Q: What is the target, and where is the site?

A: It is a HEAT repeat domain-containing protein from Planctomycetia, possibly just one domain of it. The site spans several helices and their connecting loops.

Q: The target sequence is: MNADSQKFISELPNLLRLLAVPTTTHTAPELWNRIDAFGWEECYPVLLGALESNDSDVKQLVLSVICYAADTHGNEFVQPFESVVLALLEDEDRLVRMSAVLAVESLRAFEPEFVAALRFIVGYDEPILASQALITLLELDIDRSVILELAPLFRK

The starting binder, a nanobody, is: QVKLQESGGGLVQPGESLTLSCAVSVRISSTWVMGWYRQAPGKQREMVASIGSDGSTNYLDSVKGRFTVSRDNTKNTVKLQMNSLKPEDTAIYYCNALRVLLGLSYDYWGQGTQVTVSS

The two are predicted to dock like this:
């Protein structure tokens, strides 16, 4: 690893904080391209640390990069983030929870624990999050019987 | 891998019609807004038409009544019907797919297709 590579890793936490506000439609793609060109495995500990931090804006940025990577390159490059995304469905910040719900769709994460977390959001979270969680369950092609169980909890 | 491929451009006479098509490589869902943009030489790229997953549309004022955008989510295609074409419509036309996330968005662009309306 040369000096420029060591500098990128050491500066990545600050770069994430700087890019999280303000963002554009280019922010996540450009950040992903730099992470991918450098080697996402080398960046993984920094990205995971950001998702486990108290910085809601940085969490949202990293979740959007994960969504972009999954949409662009498929799930295998971002599969290691599935467990932290599951935890973020219970984050205290509503915007982080919403970003996590959208990340479940991009990751195609339909394991039972994800389905259960989404069902809880449908039943007990804010209307906007509940609506998106239901849409995400539908996009994951979840069994019709699961959807019918949720219907009494979801009011139009 | 999201890829957008435009087709249907070409050279036409004023008053004629063209249909542009955009093939999208992945399923476009409720969080995607599809659109058409154009860029004439020496000018900035401008939005021509957009269409949300619910079918809601927006148009540049100068093309209202002449252009119609539509999407077919089962075929993963977006179309722009361009009627009554004018020399001022000459531009490279780009398909855009915008994924709308709360707080942060990102988009994808096609490579563009040339539409030339002879003067």
């Amino acid at each position: 690893m040369n000096a420029d590579s060591q500098k990128f890793i050491s500066e990545l936490p600050n770069l994430l904080r700087l890019l999280a506000v303000p963002t554009t439609t280019h922010t996540a793609p450009e950040l992903w391209n730099r992470i991918d060109a450098f080697g996402w495995e080398e960046c993984y500990p920094v990205l995971l640390g950001a998702l486990e931090s108290n910085d809601s804006d940085v969490k949202q940025l990293v979740l959007s990069v994960i969504c972009y990577a999954a949409d662009t390159h498929g799930n295998e490059f971002v599969q290691p983030f599935e467990s932290v995304v599951l935890a973020l469905l219970e984050d205290e910040d509503r915007l982080v929870r919403m970003s996590a719900v959208l990340a479940v769709e991009s990751l195609r994460a339909f394991e039972p624990e994800f389905v259960a977390a989404l069902r809880f959001i449908v039943g007990y979270d804010e209307p906007i999050l509940a609506s998106q969680a239901l849409i995400t369950l539908l996009e994951l092609d979840i069994d019709r019987s699961v959807i019918l169980e949720l219907a009494p909890l979801f009011r139009k | 891998q999201v890829k957008l491929q435009e087709s249907g451009g070409g050279l036409v006479q004023p008053g004629e019609s063209l249909t542009l098509s955009c093939a999208v490589s992945v399923r476009i869902s409720s969080t995607w807004v599809m659109g058409w943009y154009r860029q004439a030489p020496g000018k900035q790229r401008e939005m021509v038409a957009s269409i949300g997953s619910d079918g809601s549309t927006n148009y540049l004022d100068s093309v209202k009544g002449r252009f119609t955008v539509s999407r077919d989510n089962t075929k993963n295609t977006v179309k722009l019907q361009m009627n009554s074409l004018k020399p001022e419509d000459t531009a490279i036309y780009y398909c855009n797919a915008l994924r709308v996330l709360l707080g942060l968005s990102y988009d994808y662009w096609g490579q563009g297709t040339q539409v030339t309306v002879s003067s």

How should I read the results?

A: Nothing here is measured: every structure and every change in binding is a computed prediction. Numbering runs sequentially along each chain, with no antibody scheme. Each round mutates the working design, the best one so far.

Q: Is L104Q, in the binder's CDR3, likely to hurt the interaction?

A: No, it is predicted to help greatly, and it joins the working design. Leucine rests against target T23, L61 and S64. Glutamine keeps the S64 contact and hydrogen bonds to the backbone of target A28, which suggests this spot suits a polar tip.

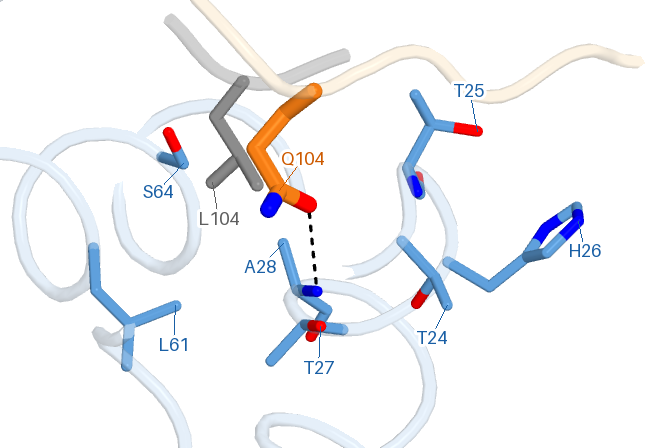
L104Q near target T25, A28 and S64, with the old side chain gray, the new one orange and target residues blue. The close-ups each come from a single predicted structure, whose polar contacts are dashed; a bond that most other predictions lack is treated as absent in the text.

Q: Would R99E, also in CDR3, outcompete the working design?

A: No, it is predicted to lose badly. Arginine forms salt bridges with target D71 and E105 and a hydrogen bond with S106. Glutamate yields no reliable binding arrangement, probably because those two acids repel it.

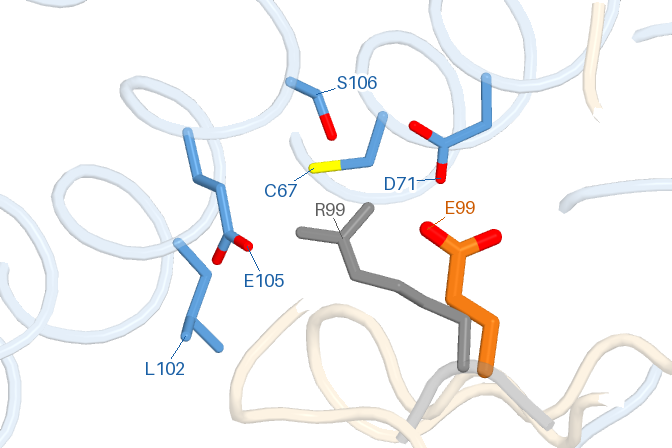
R99E laid onto the earlier pose, with target D71, E105 and S106.

Q: Would S29K in CDR1 be a gain or a loss?

A: A large predicted loss. Serine hydrogen bonds to target E105 and touches E139. Lysine looks suited to these acids, yet the model cannot place the binder confidently. A short polar group may fit where a long chain cannot.

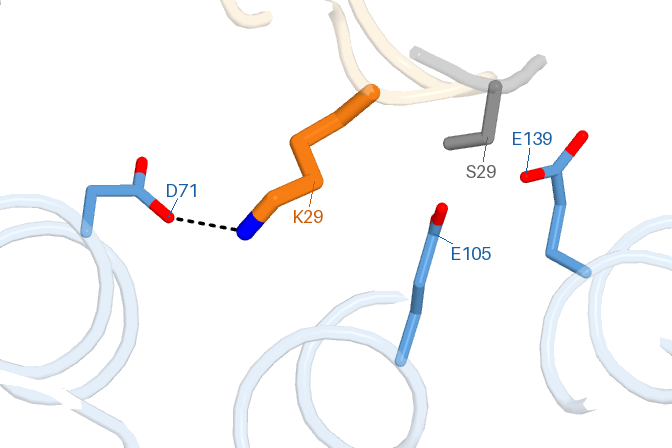
S29K with target D71, E105 and E139.

Q: Are Y106F and Y108L together, in CDR3, likely to hurt?

A: Yes, the predicted harm is large. Phenylalanine still lies against target P29, Y68 and D71, but lacks the tyrosine's hydrogen bonds to D71 and the Y68 backbone. Leucine only grazes target T72, where binder Y108 makes a hydrogen bond. The blame cannot be divided between the mutations.

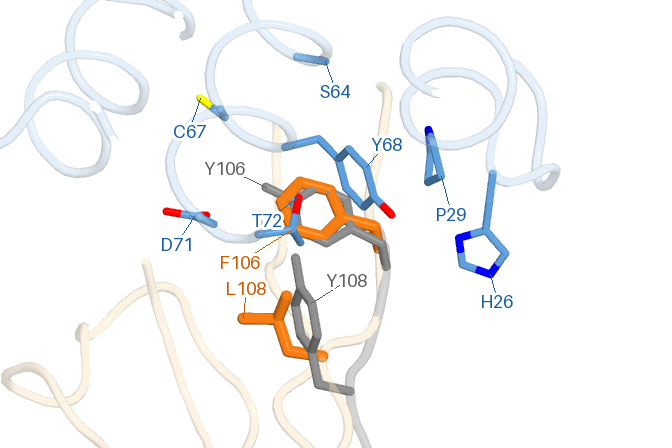
Y106F and Y108L with target P29, Y68, D71 and T72.

Q: Would S30N in CDR1 beat the working design?

A: Yes, it is predicted to win, and it is kept. Serine hydrogen bonds to target Q132 and, through its backbone, to E139. Asparagine only brushes those two and I135, so the contacts do not explain the gain.

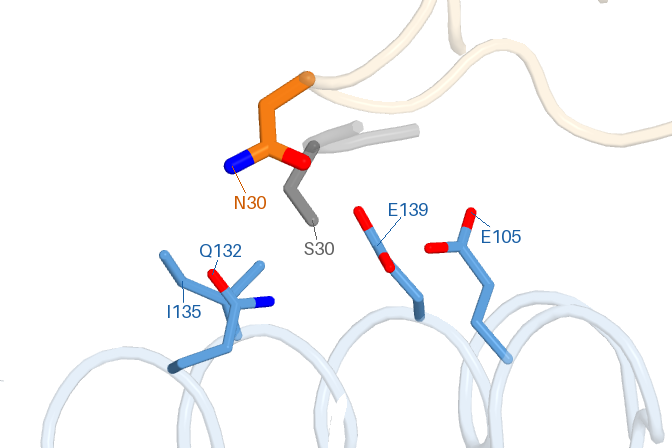
S30N with target Q132, I135 and E139.

Q: Is T31Y in CDR1, paired with Y106R, a gain or a loss?

A: A heavy predicted loss. Binder T31 just reaches target E105, while Y106 covers P29 and Y68 and hydrogen bonds to D71. The double mutant finds no dependable placement. Added bulk at 31, the missing ring at 106, or both could be responsible.

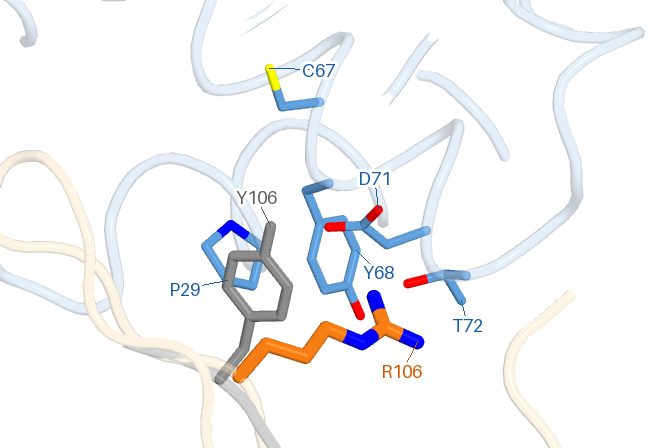
Y106R laid onto the earlier pose, with target P29, Y68 and D71.

Q: Is S105V in CDR3 likely to weaken binding?

A: Yes, severely, the model predicts. The serine's backbone hydrogen bonds to target T25 and H26, and with valine no trustworthy complex emerges. Branching so close to the backbone may disturb that pairing.

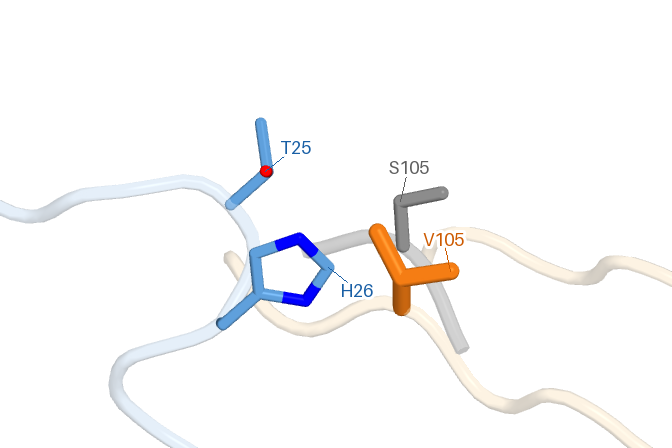
S105V laid onto the earlier pose, with target T25 and H26.

Q: Would L101V in CDR3 outcompete the working design?

A: No, it is expected to fall far behind. Leucine nestles against target C67 and L102, whereas valine leaves the binder's placement uncertain. It is also hydrophobic, but perhaps too short to fill the space.

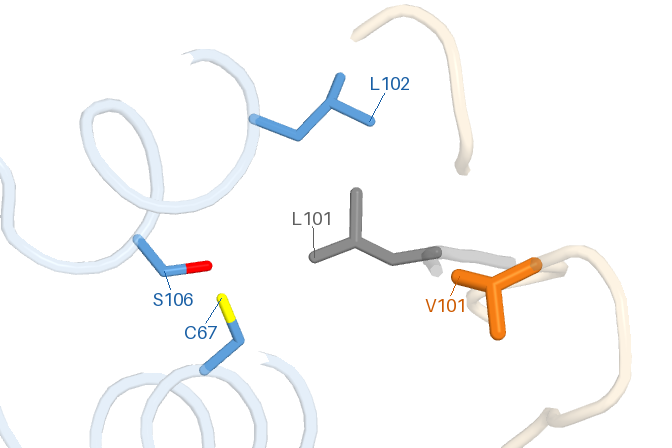
L101V laid onto the earlier pose, with target C67, L102 and S106.

Q: Does V26D in CDR1 gain or lose?

A: It loses heavily in the prediction. Valine leans on target R108. Aspartate could in principle pair with that arginine, but holds no lasting contact. The binder moves, its Q1 losing a hydrogen bond to the target T72 backbone and its L102 leaving target L63 and S64.

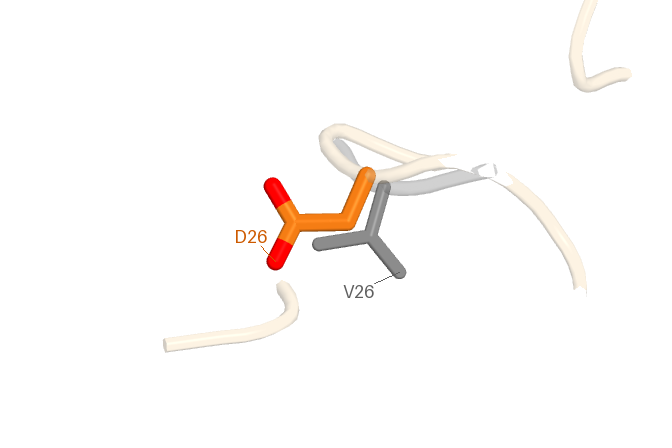
V26D with the old binder laid onto the new pose and no target residue close enough to draw.

Q: Is L102W in CDR3 likely to hurt?

A: Yes, a steep drop is predicted. The binder's leucine sits among target L63, S64, S99 and L102. Tryptophan gives no convincing fit, probably because it is too bulky for this space between helices.

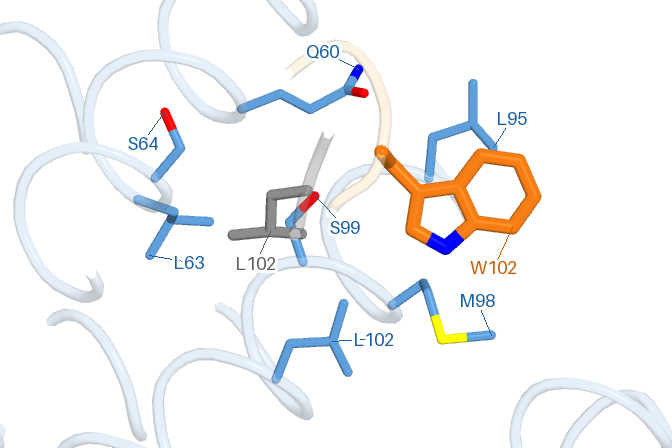
L102W with target L63, S64, S99 and L102.

Q: Would G103R in CDR3 outcompete the working design?

A: Yes, the prediction favors it, and it is carried forward. Glycine skims target T24 and T25, while arginine reaches D57 and forms a salt bridge, the likely source of the gain. Binder N30 also gains a hydrogen bond to target Q132, though binder L102 gives up some packing.

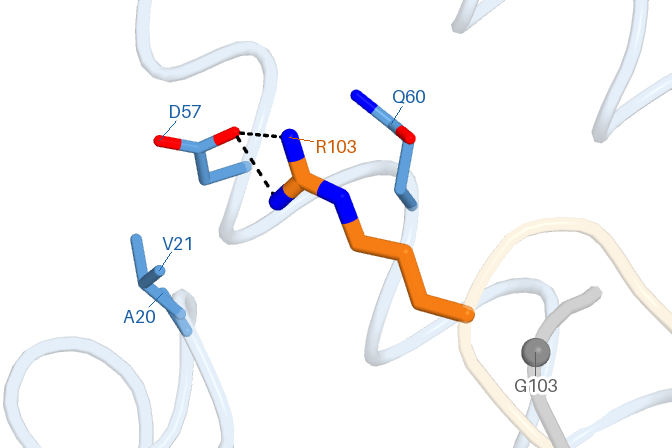
G103R with target A20, D57 and Q60.

Q: Would Y108M be a gain or a loss?

A: Neither: predicted binding is about the same, so tyrosine stays. Methionine keeps the contact with target D71 but loses the packing and hydrogen bond with T72. That bond seems dispensable, although new hydrogen bonds from binder N30 and R103 may compensate.

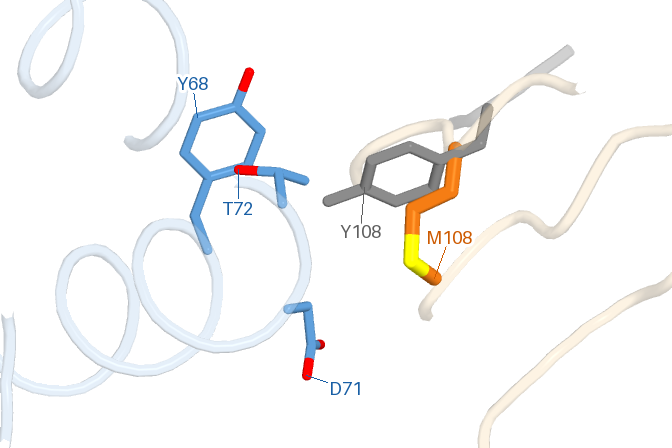
Y108M with target Y68, D71 and T72.

Q: Is Y108D likely to hurt?

A: Yes, it is predicted to hurt badly. Tyrosine lies over target D71 and T72, but aspartate produces no credible bound arrangement. Since methionine is tolerated, a short, negative side chain beside D71 is the likely problem.

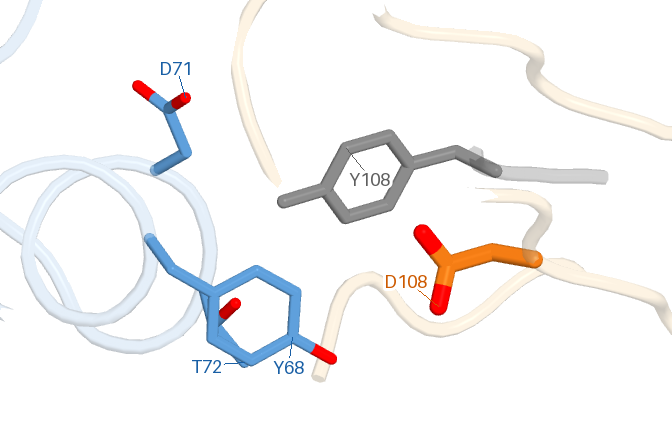
Y108D with target Y68, D71 and T72.

Q: Would I28L in CDR1 with V100L in CDR3 beat the working design?

A: Yes, the pair is predicted to win, and both are kept. Neither original residue touches the target consistently. L28 lightly meets target E105, R108 and E139, L100 still has no regular contact, and binder W32 now rests against target D71. The loops may settle better, but neither mutation can be credited alone.

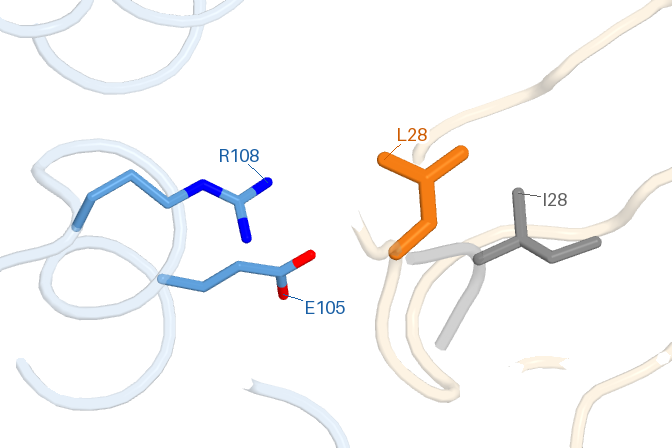
I28L with target E105 and R108.

Q: Would L101Q be a gain or a loss?

A: A large computed loss. Leucine contacts target S64, C67 and L102, while glutamine keeps only C67, and binder W32 leaves target D71. Taken with valine, this suggests the position needs both leucine's reach and its nonpolar character.

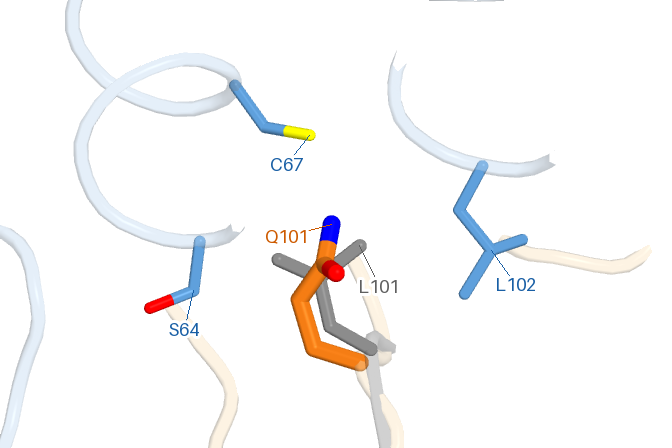
L101Q with target S64, C67 and L102.

Q: Which design is best overall?

A: The one carrying I28L, S30N, V100L, G103R and L104Q, which is predicted to bind far better than the start, with a confidently modelled interface.

Its sequence is: QVKLQESGGGLVQPGESLTLSCAVSVRLSNTWVMGWYRQAPGKQREMVASIGSDGSTNYLDSVKGRFTVSRDNTKNTVKLQMNSLKPEDTAIYYCNALRLLLRQSYDYWGQGTQVTVSS

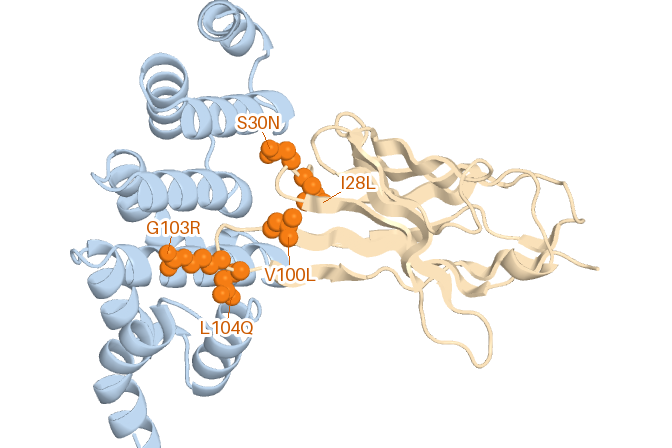
The final complex, with the target pale blue, the binder pale orange and side chains that differ from the start as orange spheres.

Q: What does this target want from a binder?

A: The predictions favor positive charge aimed at its acids: binder R99 at target D71 and E105, and R103 at D57. They favor leucines at binder 101 and 102, against the helical patch around target C67, L95, M98 and L102. Binder Q104 and S105 supply hydrogen bonds along target T24 to A28, and Y106 offers a ring for P29 and Y68 and a hydroxyl for D71, though it is changed only in pairs. In CDR1, they favor valine at 26, a small polar residue at 29 and asparagine at 30. Position 108 accepts tyrosine or methionine.

They argue against acids at binder 26, 99 and 108, lysine at 29, a shorter or polar residue at 101, a bulky ring at 102 and valine at 105.